Shaping a small binder for epididymal-specific lipocalin-12

Our target is epididymal-specific lipocalin-12, a mammalian member of the lipocalin family.

Target sequence: MGPWWALWLILTLPQILGGQSPTMPQGFSQMTSFQSNKFQGEWFVLGLADNTYKREHRPLLHSFITLFKLRDNSEFQVTNSMTRGKHCSTWSYTLIPTNKPGQFTRDNRGSGPGADKENIQVIETDYVKFALVLSLRQASNQNITRVSLLGRDWKITHKTIDRFICLTKTQNLTKNNLLFPDLTDWLLDPKVC

We start from this 89-residue minibinder: MSSPDDEATDAEETAELARLRAEFNALAANENLDYLEYQAERTARTEAEYAASGDPAERRRLRRKLLLSYRMMIEQIQRVRKHFGDGDD

Predicted complex (target, then binder):
């Protein structure tokens, strides 16, 4: 019975070990370098696309700010801030760099068995205006794809919005998967979290 | 509270808001706008607050919020249409 279990493992291993690592989408080139120190600071989330977004969940998304702090060990501490009316919520997680420029995994050390595996790739950024980010999360029963448009402020060019939508389309996402967060409260009446 | 300069600015902004409302309504007609449904709902709440307010300073703040909201929604609709089309209308 020894060879049988090895064959069984081979048949199942590609699904387990086939963790999600973004292949560069058509029309987007792999970055040759990524400057983590320049990526630090605050980013507004100006657009989202996600293959799991349902119409009934969209009203739950409000203003969204993401802060990237670089640690001495080259990991990012990412702090997200979301407002809902007058309530402000924050949560944090750690991104661990891989050997590919602009690619990270989400730290799930201390999580139980079956924790999601998530790979994050900065697809394109100029560090000072915008960033396009692709996230692939392997959940227990599905793969979750998220595309994010990040901006240093709320104003962003038509070209950059067009690039965000192009990236979204490379992931087989449609306008039914899009959400543009409402930043008007944050921009006119900033709240401290 | 109101000065002549404030009244001229209020008039200009009120005219611009009317133009943006008309532009948004024209773009939104017969269109699936699920991707900005939350923004549209919040804009409608802001419109109700604006209509109910009598304080000139509060009205000015709400009007500027409406101007920004409509400009953002118009931009988003135009970019989405470019890439996914708007169908036959």
């Amino acid at each position: 019975m020894g060879p049988w279990w090895a064959l069984w493992l081979i048949l199942t291993l590609p699904q387990i070990l086939g963790g999600q690592s973004p292949t560069m989408p058509q029309g987007f080139s792999q970055m040759t370098s990524f400057q983590s120190n320049k990526f630090q600071g605050e980013w507004f989330v100006l657009g989202l696309a996600d293959n799991t977004y349902k119409r009934e969940h969209r009203p739950l998304l409000h203003s969204f700010i993401t802060l990237f702090k670089l640690r001495d060990n080259s990991e990012f501490q990412v702090t997200n801030s979301m407002t809902r009316g007058k309530h402000c919520s924050t949560w944090s997680y750690t991104l661990i760099p891989t050997n590919k420029p602009g690619q990270f995994t989400r730290d799930n050390r201390g999580s139980g068995p079956g924790a999601d595996k998530e790979n994050i790739q900065v697809i394109e950024t100029d560090y000072v205006k915008f960033a396009l980010v692709l996230s692939l999360r392997q959940a227990s029963n599905q793969n979750i794809t998220r595309v994010s448009l990040l901006g240093r402020d709320w104003k962003i060019t038509h070209k950059t919005i067009d690039r965000f939508i192009c990236l979204t389309k490379t992931q087989n996402l449609t306008k039914n998967n899009l959400l543009f967060p409402d930043l008007t409260d944050w921009l006119l009446d900033p709240k401290v979290c | 509270m109101s000065s002549p300069d404030d009244e001229a600015t209020d008039a200009e902004e009120t005219a611009e808001l009317a133009r943006l409302r008309a532009e948004f309504n024209a773009l939104a007609a017969n269109e699936n706008l699920d991707y900005l449904e939350y923004q549209a709902e919040r804009t409608a709440r802001t419109e109700a607050e604006y209509a109910a307010s009598g304080d000139p300073a509060e009205r000015r703040r709400l009007r500027r919020k409406l101007l920004l909201s409509y400009r953002m929604m118009i931009e988003q609709i135009q970019r989405v249409r470019k890439h996914f089309g708007d169908g036959d209308d």

The site lies mostly toward the target's C-terminus. It takes in W154, a helix running through H158, I161, D162, I165 and K169, and the stretch from K175 past F180 to L188, with R55 through H62 alongside. The binder faces it with its second and third helices and the loop before the second.

The structures and binding effects we discuss are all a model's predictions, plausible perhaps, but never measured. Each candidate is compared with the template, the leading design at that moment, and replaces it only by coming out ahead. Mutations are always in the binder.

We begin with K82R, which comes out behind in the prediction. Lysine and arginine both form a salt bridge with the target's D162, so the larger group brings no new interaction there. Elsewhere, the binder's S69 gains a hydrogen bond to T184, while Y35, Q39 and E75 lose theirs to the target. Those shifts may contribute, but the local contacts do not explain the decline.

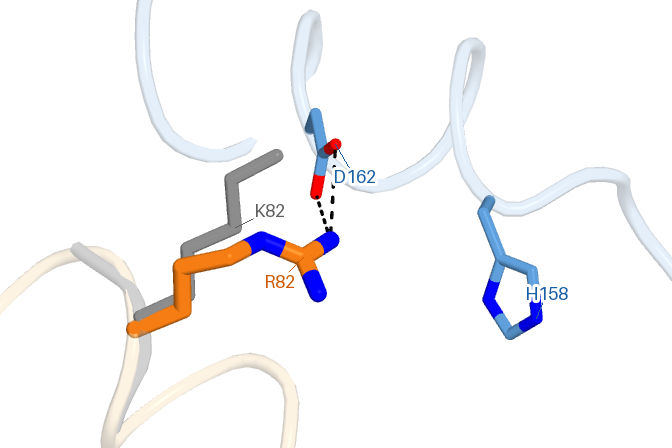
K82R near the target's H158 and D162, with the old side chain in gray, the new one in orange and target residues in blue. Only one of the repeated predictions is pictured each time, with dashes for its possible hydrogen bonds; the description keeps to bonds found in a majority of the models.

F84H is predicted to diminish binding greatly. The phenylalanine rests against the target's I165, K169, T174 and K175, where the hydrocarbon portions of even the polar side chains can cradle a ring. Histidine makes no lasting contact, and the binder adopts a different pose. A smaller, more polar ring seems unable to anchor this end of the helix.

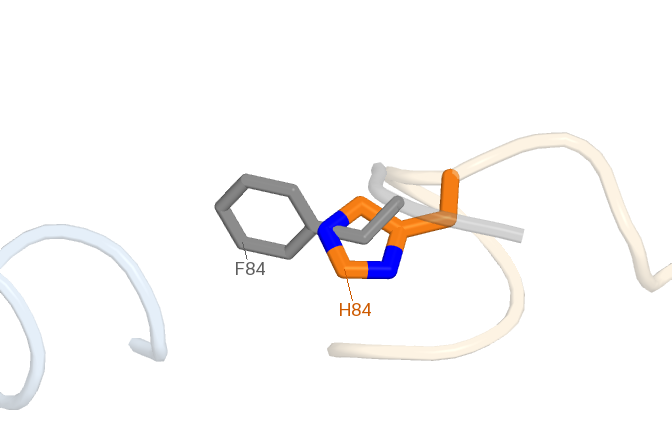
F84H, with the old binder overlaid on the new pose and no target residue near enough to draw.

Y35F, Y38F and L68I together come out level in the prediction. F35 stays against the target's F180 but loses L178 and the backbone hydrogen bond to F180. F38, lacking a hydroxyl, cannot donate tyrosine's hydrogen bond to H62, though it lies against L60, H62 and D182. I68 keeps T184 and L188 while letting go of W154 and L187. These positions appear to tolerate similar hydrophobic shapes, at least in combination.

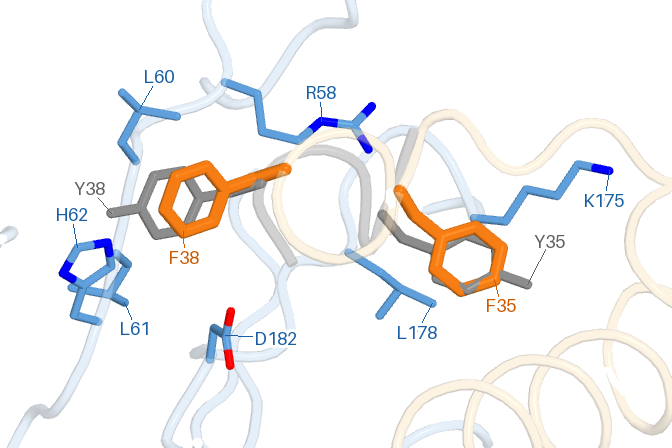
Y35F and Y38F among target residues including L60, H62, L178 and D182.

With D34M, predicted binding is essentially unchanged. The aspartate has a salt bridge to the target's R55 and a backbone hydrogen bond to R58, whereas methionine simply leans on R55. The charge pair may be worth little, as is common where water can reach it.

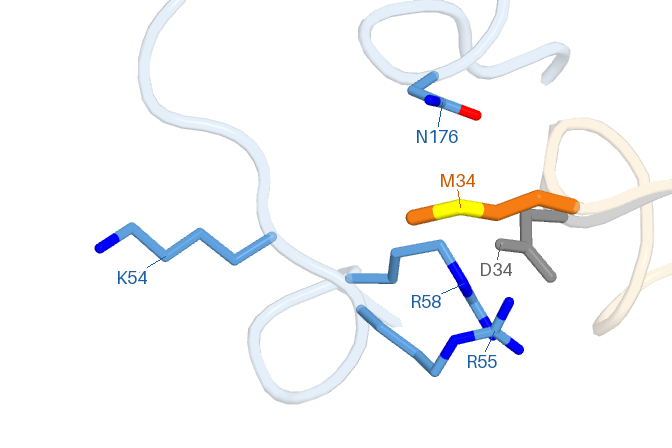
D34M beside the target's K54, R55, R58 and N176.

The combination of Q39V, R42D and F84E falls far behind in the prediction. The model cannot place this binder reliably, so we have no new contacts to read. Valine removes the amide that bonds to the target's F180 backbone, aspartate reverses the charge facing D185, and glutamate replaces the ring beside I165. Any of these could hurt, and we cannot divide the blame.

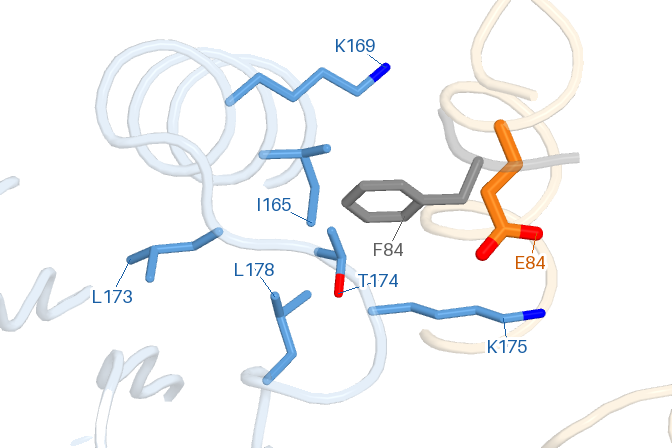
F84E with target residues including I165, K169, T174 and K175.

E75R is predicted to boost binding. The glutamate touches and hydrogen-bonds to the target's H158. Arginine stays against H158, extends to I161 and donates a hydrogen bond to the backbone of W154. The binder's M72 also settles against W154, and R79 gains a hydrogen bond to H158, although Y35 and Q39 lose theirs to F180. Arginine probably suits this spot because its long stem covers nonpolar surface while its tip reaches a backbone carbonyl. This candidate becomes the template.

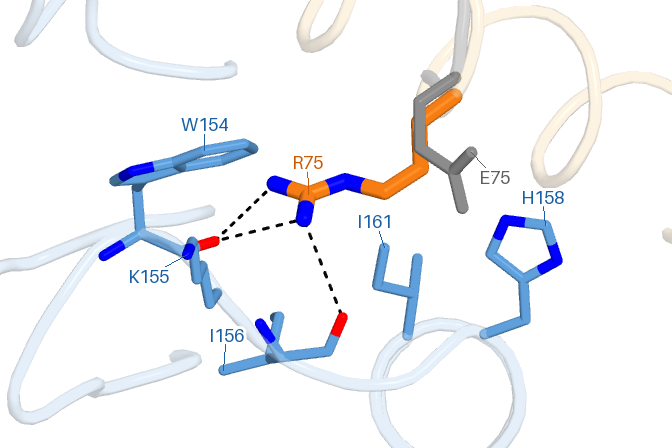
E75R with the target's W154, K155, I156, H158 and I161.

Next come D34T, K65R and Q78D, which jointly make no real difference to the prediction. T34 gives up the salt bridge with the target's R55, and the binder's E37 forms one instead. R65 preserves lysine's pairing with D185 and contact with L188, and hydrogen-bonds to T184. Position 78 only grazes H158 with either side chain. It looks like an even exchange, and the template stays.

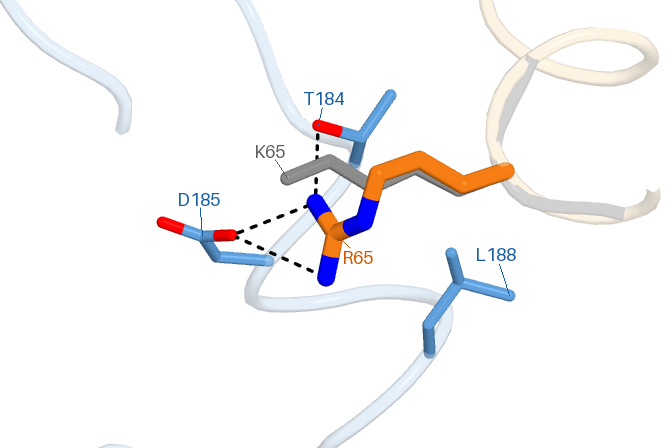
K65R next to the target's T184, D185 and L188.

M72F ties with the template in the prediction. Methionine touches the target's W154, and phenylalanine spreads farther, to T184 and L187. Meanwhile the binder's L68 loses its contact with T184, so the ring may partly be taking over surface that a neighbor already covers.

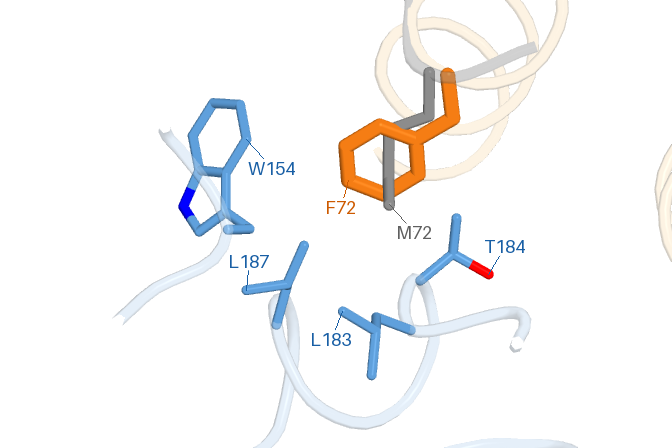
M72F with the target's W154, L183, T184 and L187.

R79K is predicted to diminish binding. Like arginine, lysine lies along the target's H158 and I161, hydrogen-bonds to H158 and pairs with D162. It even adds a bond to the H158 backbone. However, the binder's M72 and R75 both lose their hold on W154. Arginine's length and broad tip may support the surrounding arrangement in a way that charge alone does not.

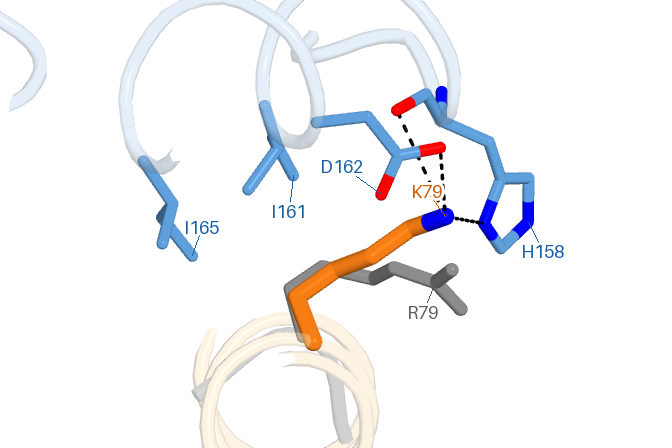
R79K beside the target's H158, I161, D162 and I165.

Y38M leaves the prediction about where it was. Tyrosine lies against the target's L60 and H62 and hydrogen-bonds to the histidine. Methionine forgoes that bond and fits against P59, L61 and H62. Together with the earlier phenylalanine, this suggests that covering the patch counts for more than the hydroxyl.

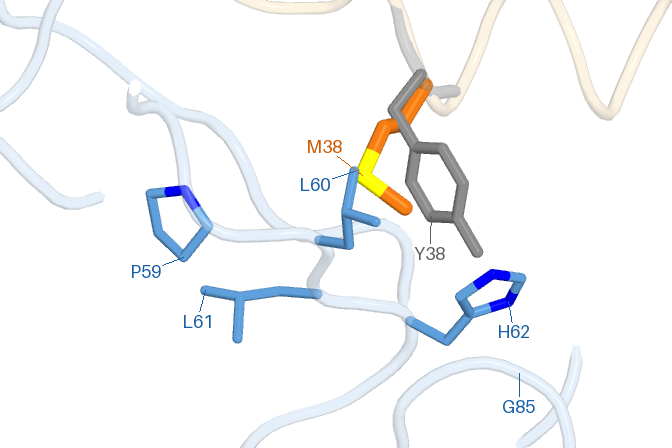
Y38M with the target's P59, L60, L61, H62 and G85.

V80A comes out behind in the prediction. Valine fits against the target's K175 and F180, but alanine reaches neither and only brushes I165. Trimming the branched side chain probably leaves a gap in the hydrophobic part of the interface.

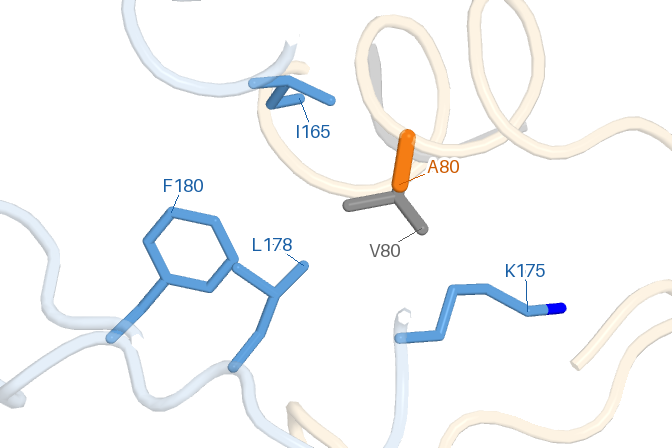
V80A among the target's I165, K175, L178 and F180.

For R79Y, the model predicts much weaker binding. Tyrosine retains the contacts with the target's H158 and I161 and the hydrogen bond to H158, but it cannot form the salt bridge with D162. The binder's R75 also loses I161 and its bond to W154. Lysine kept the charge and suffered less, so position 79 seems to need both a positive charge and arginine's shape.

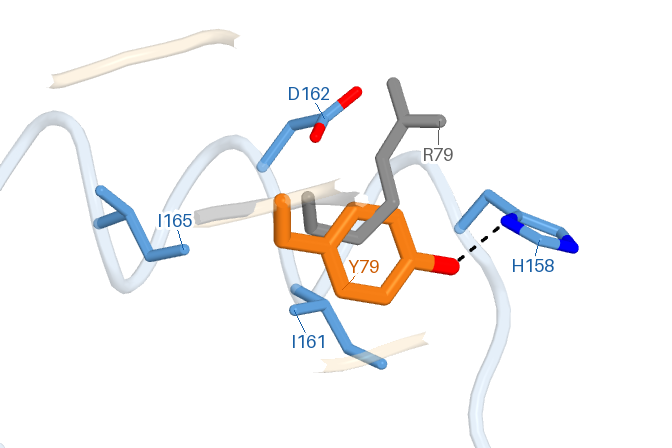
R79Y facing the target's H158, I161, D162 and I165.

L68Q neither boosts nor diminishes predicted binding appreciably. Leucine touches the target's W154, T184, L187 and L188, while glutamine keeps only W154 and L188. The binder's K65 loses its salt bridge to D185, but Y35 and Q39 gain hydrogen bonds to the target backbone around F180. Those may compensate, or this patch may be less demanding than its greasy character suggests.

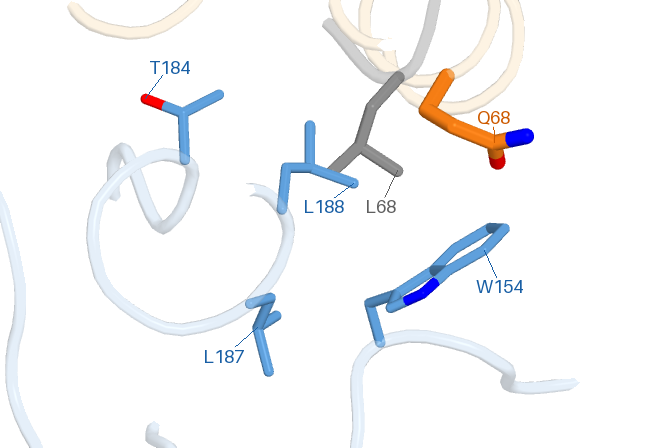
L68Q with the target's W154, T184, L187 and L188.

Y38N, R42L and F84V together come out far behind in the prediction. N38 trades the target's H62 for hydrogen bonds to the backbones of L61 and F180. L42 still touches H62 and D182 but lacks arginine's salt bridges to D182 and D185. V84 only skims K169, leaving the phenylalanine's niche largely empty. The result fits a need for that ring, although the other mutations could contribute.

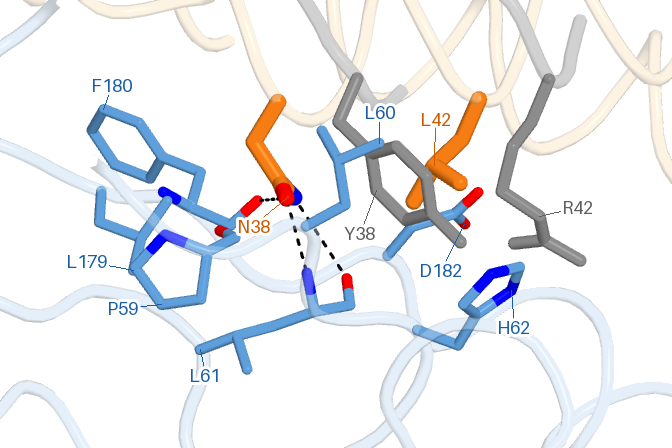
Y38N and R42L near target residues including L60, L61, H62, F180 and D182.

N32D comes out even in the prediction. The asparagine makes only glancing contact with the target's R55 and K175, and aspartate forms a salt bridge with R55. As at position 34, pairing with this arginine seems to count for little.

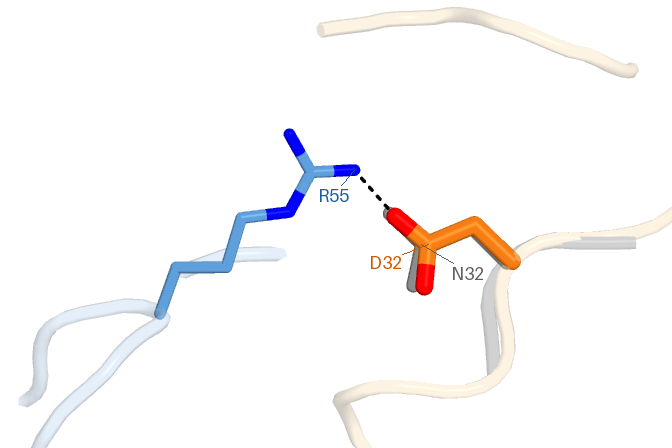
N32D beside the target's R55.

F84D is predicted to diminish binding sharply. Aspartate pairs with the target's K175 but abandons the ring's contacts with I165, K169 and T174. The nearby lysines make an acid look reasonable, yet this niche apparently favors nonpolar bulk, which agrees with every replacement we have seen here.

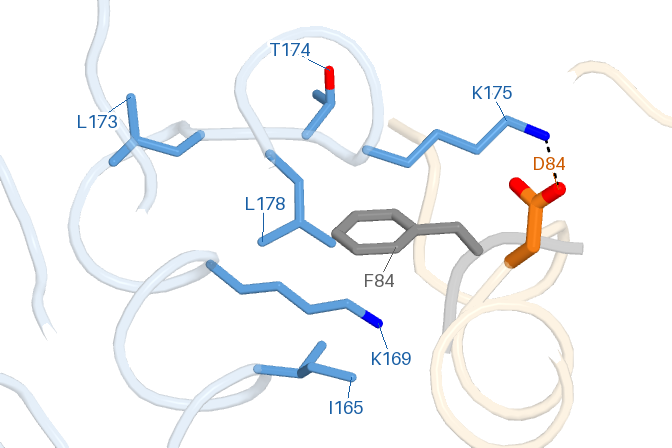
F84D with target residues including I165, K169, T174 and K175.

The candidate with N32S, L33V and Q76Y comes out ahead in the prediction. S32 only grazes the target's K175, and position 33 has no persistent contact before or after. Where Q76 touches F180, Y76 spans F180 and I161. The binder's L36 also meets F180, Y35 regains its backbone bond there, and E31 pairs with K175, while R75 and R79 lose hydrogen bonds to W154 and H158, respectively. A ring bridging hydrophobic residues is an appealing explanation, but tyrosine is never tested alone. All three mutations enter the template.

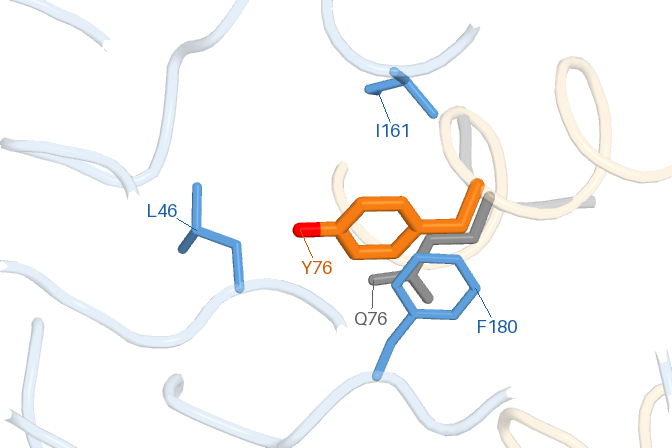
Q76Y with the target's L46, I161 and F180.

Combining A48R, A57E and M72F is predicted to diminish binding. Positions 48 and 57 make no sustained target contact in either form, and F72 again extends from the target's W154 to T184 and L187. The binder loses the E31 salt bridge to K175, the Y38 contact with L61 and the Q39 hydrogen bond to D182. M72F alone was neutral on the previous template, so the distant mutations or the new background may be responsible. The contacts do not settle which.

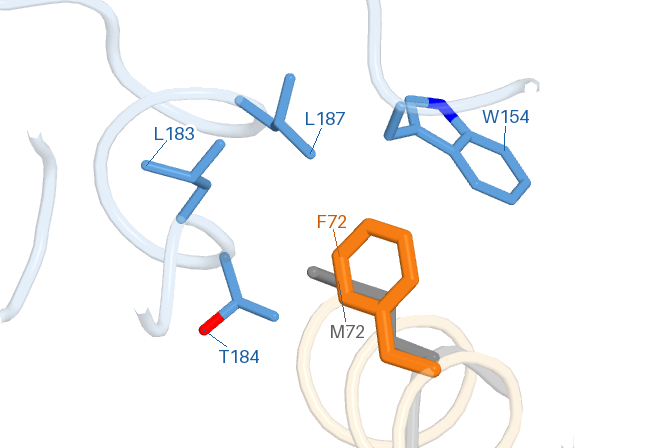
M72F alongside the target's W154, L183, T184 and L187.

The best design overall therefore carries N32S, L33V, E75R and Q76Y. It comes out far ahead of the starting design in the prediction, and the model is confident of its interface.

Final sequence: MSSPDDEATDAEETAELARLRAEFNALAANESVDYLEYQAERTARTEAEYAASGDPAERRRLRRKLLLSYRMMIRYIQRVRKHFGDGDD

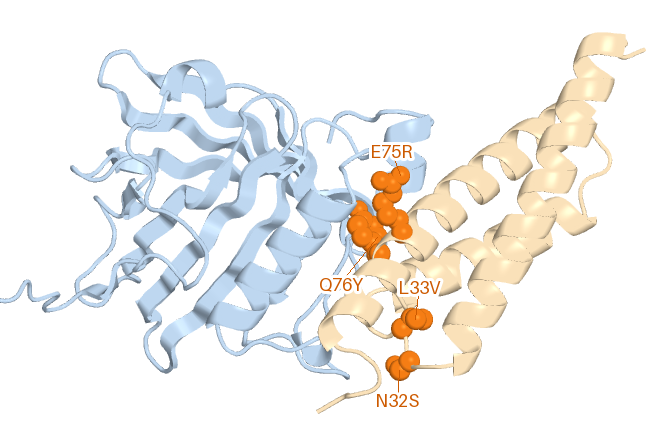
The whole final complex, with the target in pale blue, the binder in pale orange and side chains that differ from the start as orange spheres.

So what does this target want? The predictions favor an interface carried by the binder's third helix, with a large nonpolar ring at F84 against the target's I165, K169, T174 and K175, and valine's bulk at position 80 against K175 and F180. They favor arginine at 79 for D162, lysine over arginine at 82, and arginine at 75 lying across H158 and I161, its tip bonding in the final model to the I156 backbone. Tyrosine at 76, spanning I161 and F180, belongs to the favored combination, though its own share is unknown.

The binder's Q39 and R42 complement the target's acidic D182 and D185 region and seem prudent to keep, although neither is changed alone. Positions 32, 34, 38, 68 and 72 look more forgiving. The predictions argue against small or polar replacements at 84, shrinking 80 and replacing arginine at 79, and they show no reward for simply adding a salt bridge to the target's R55.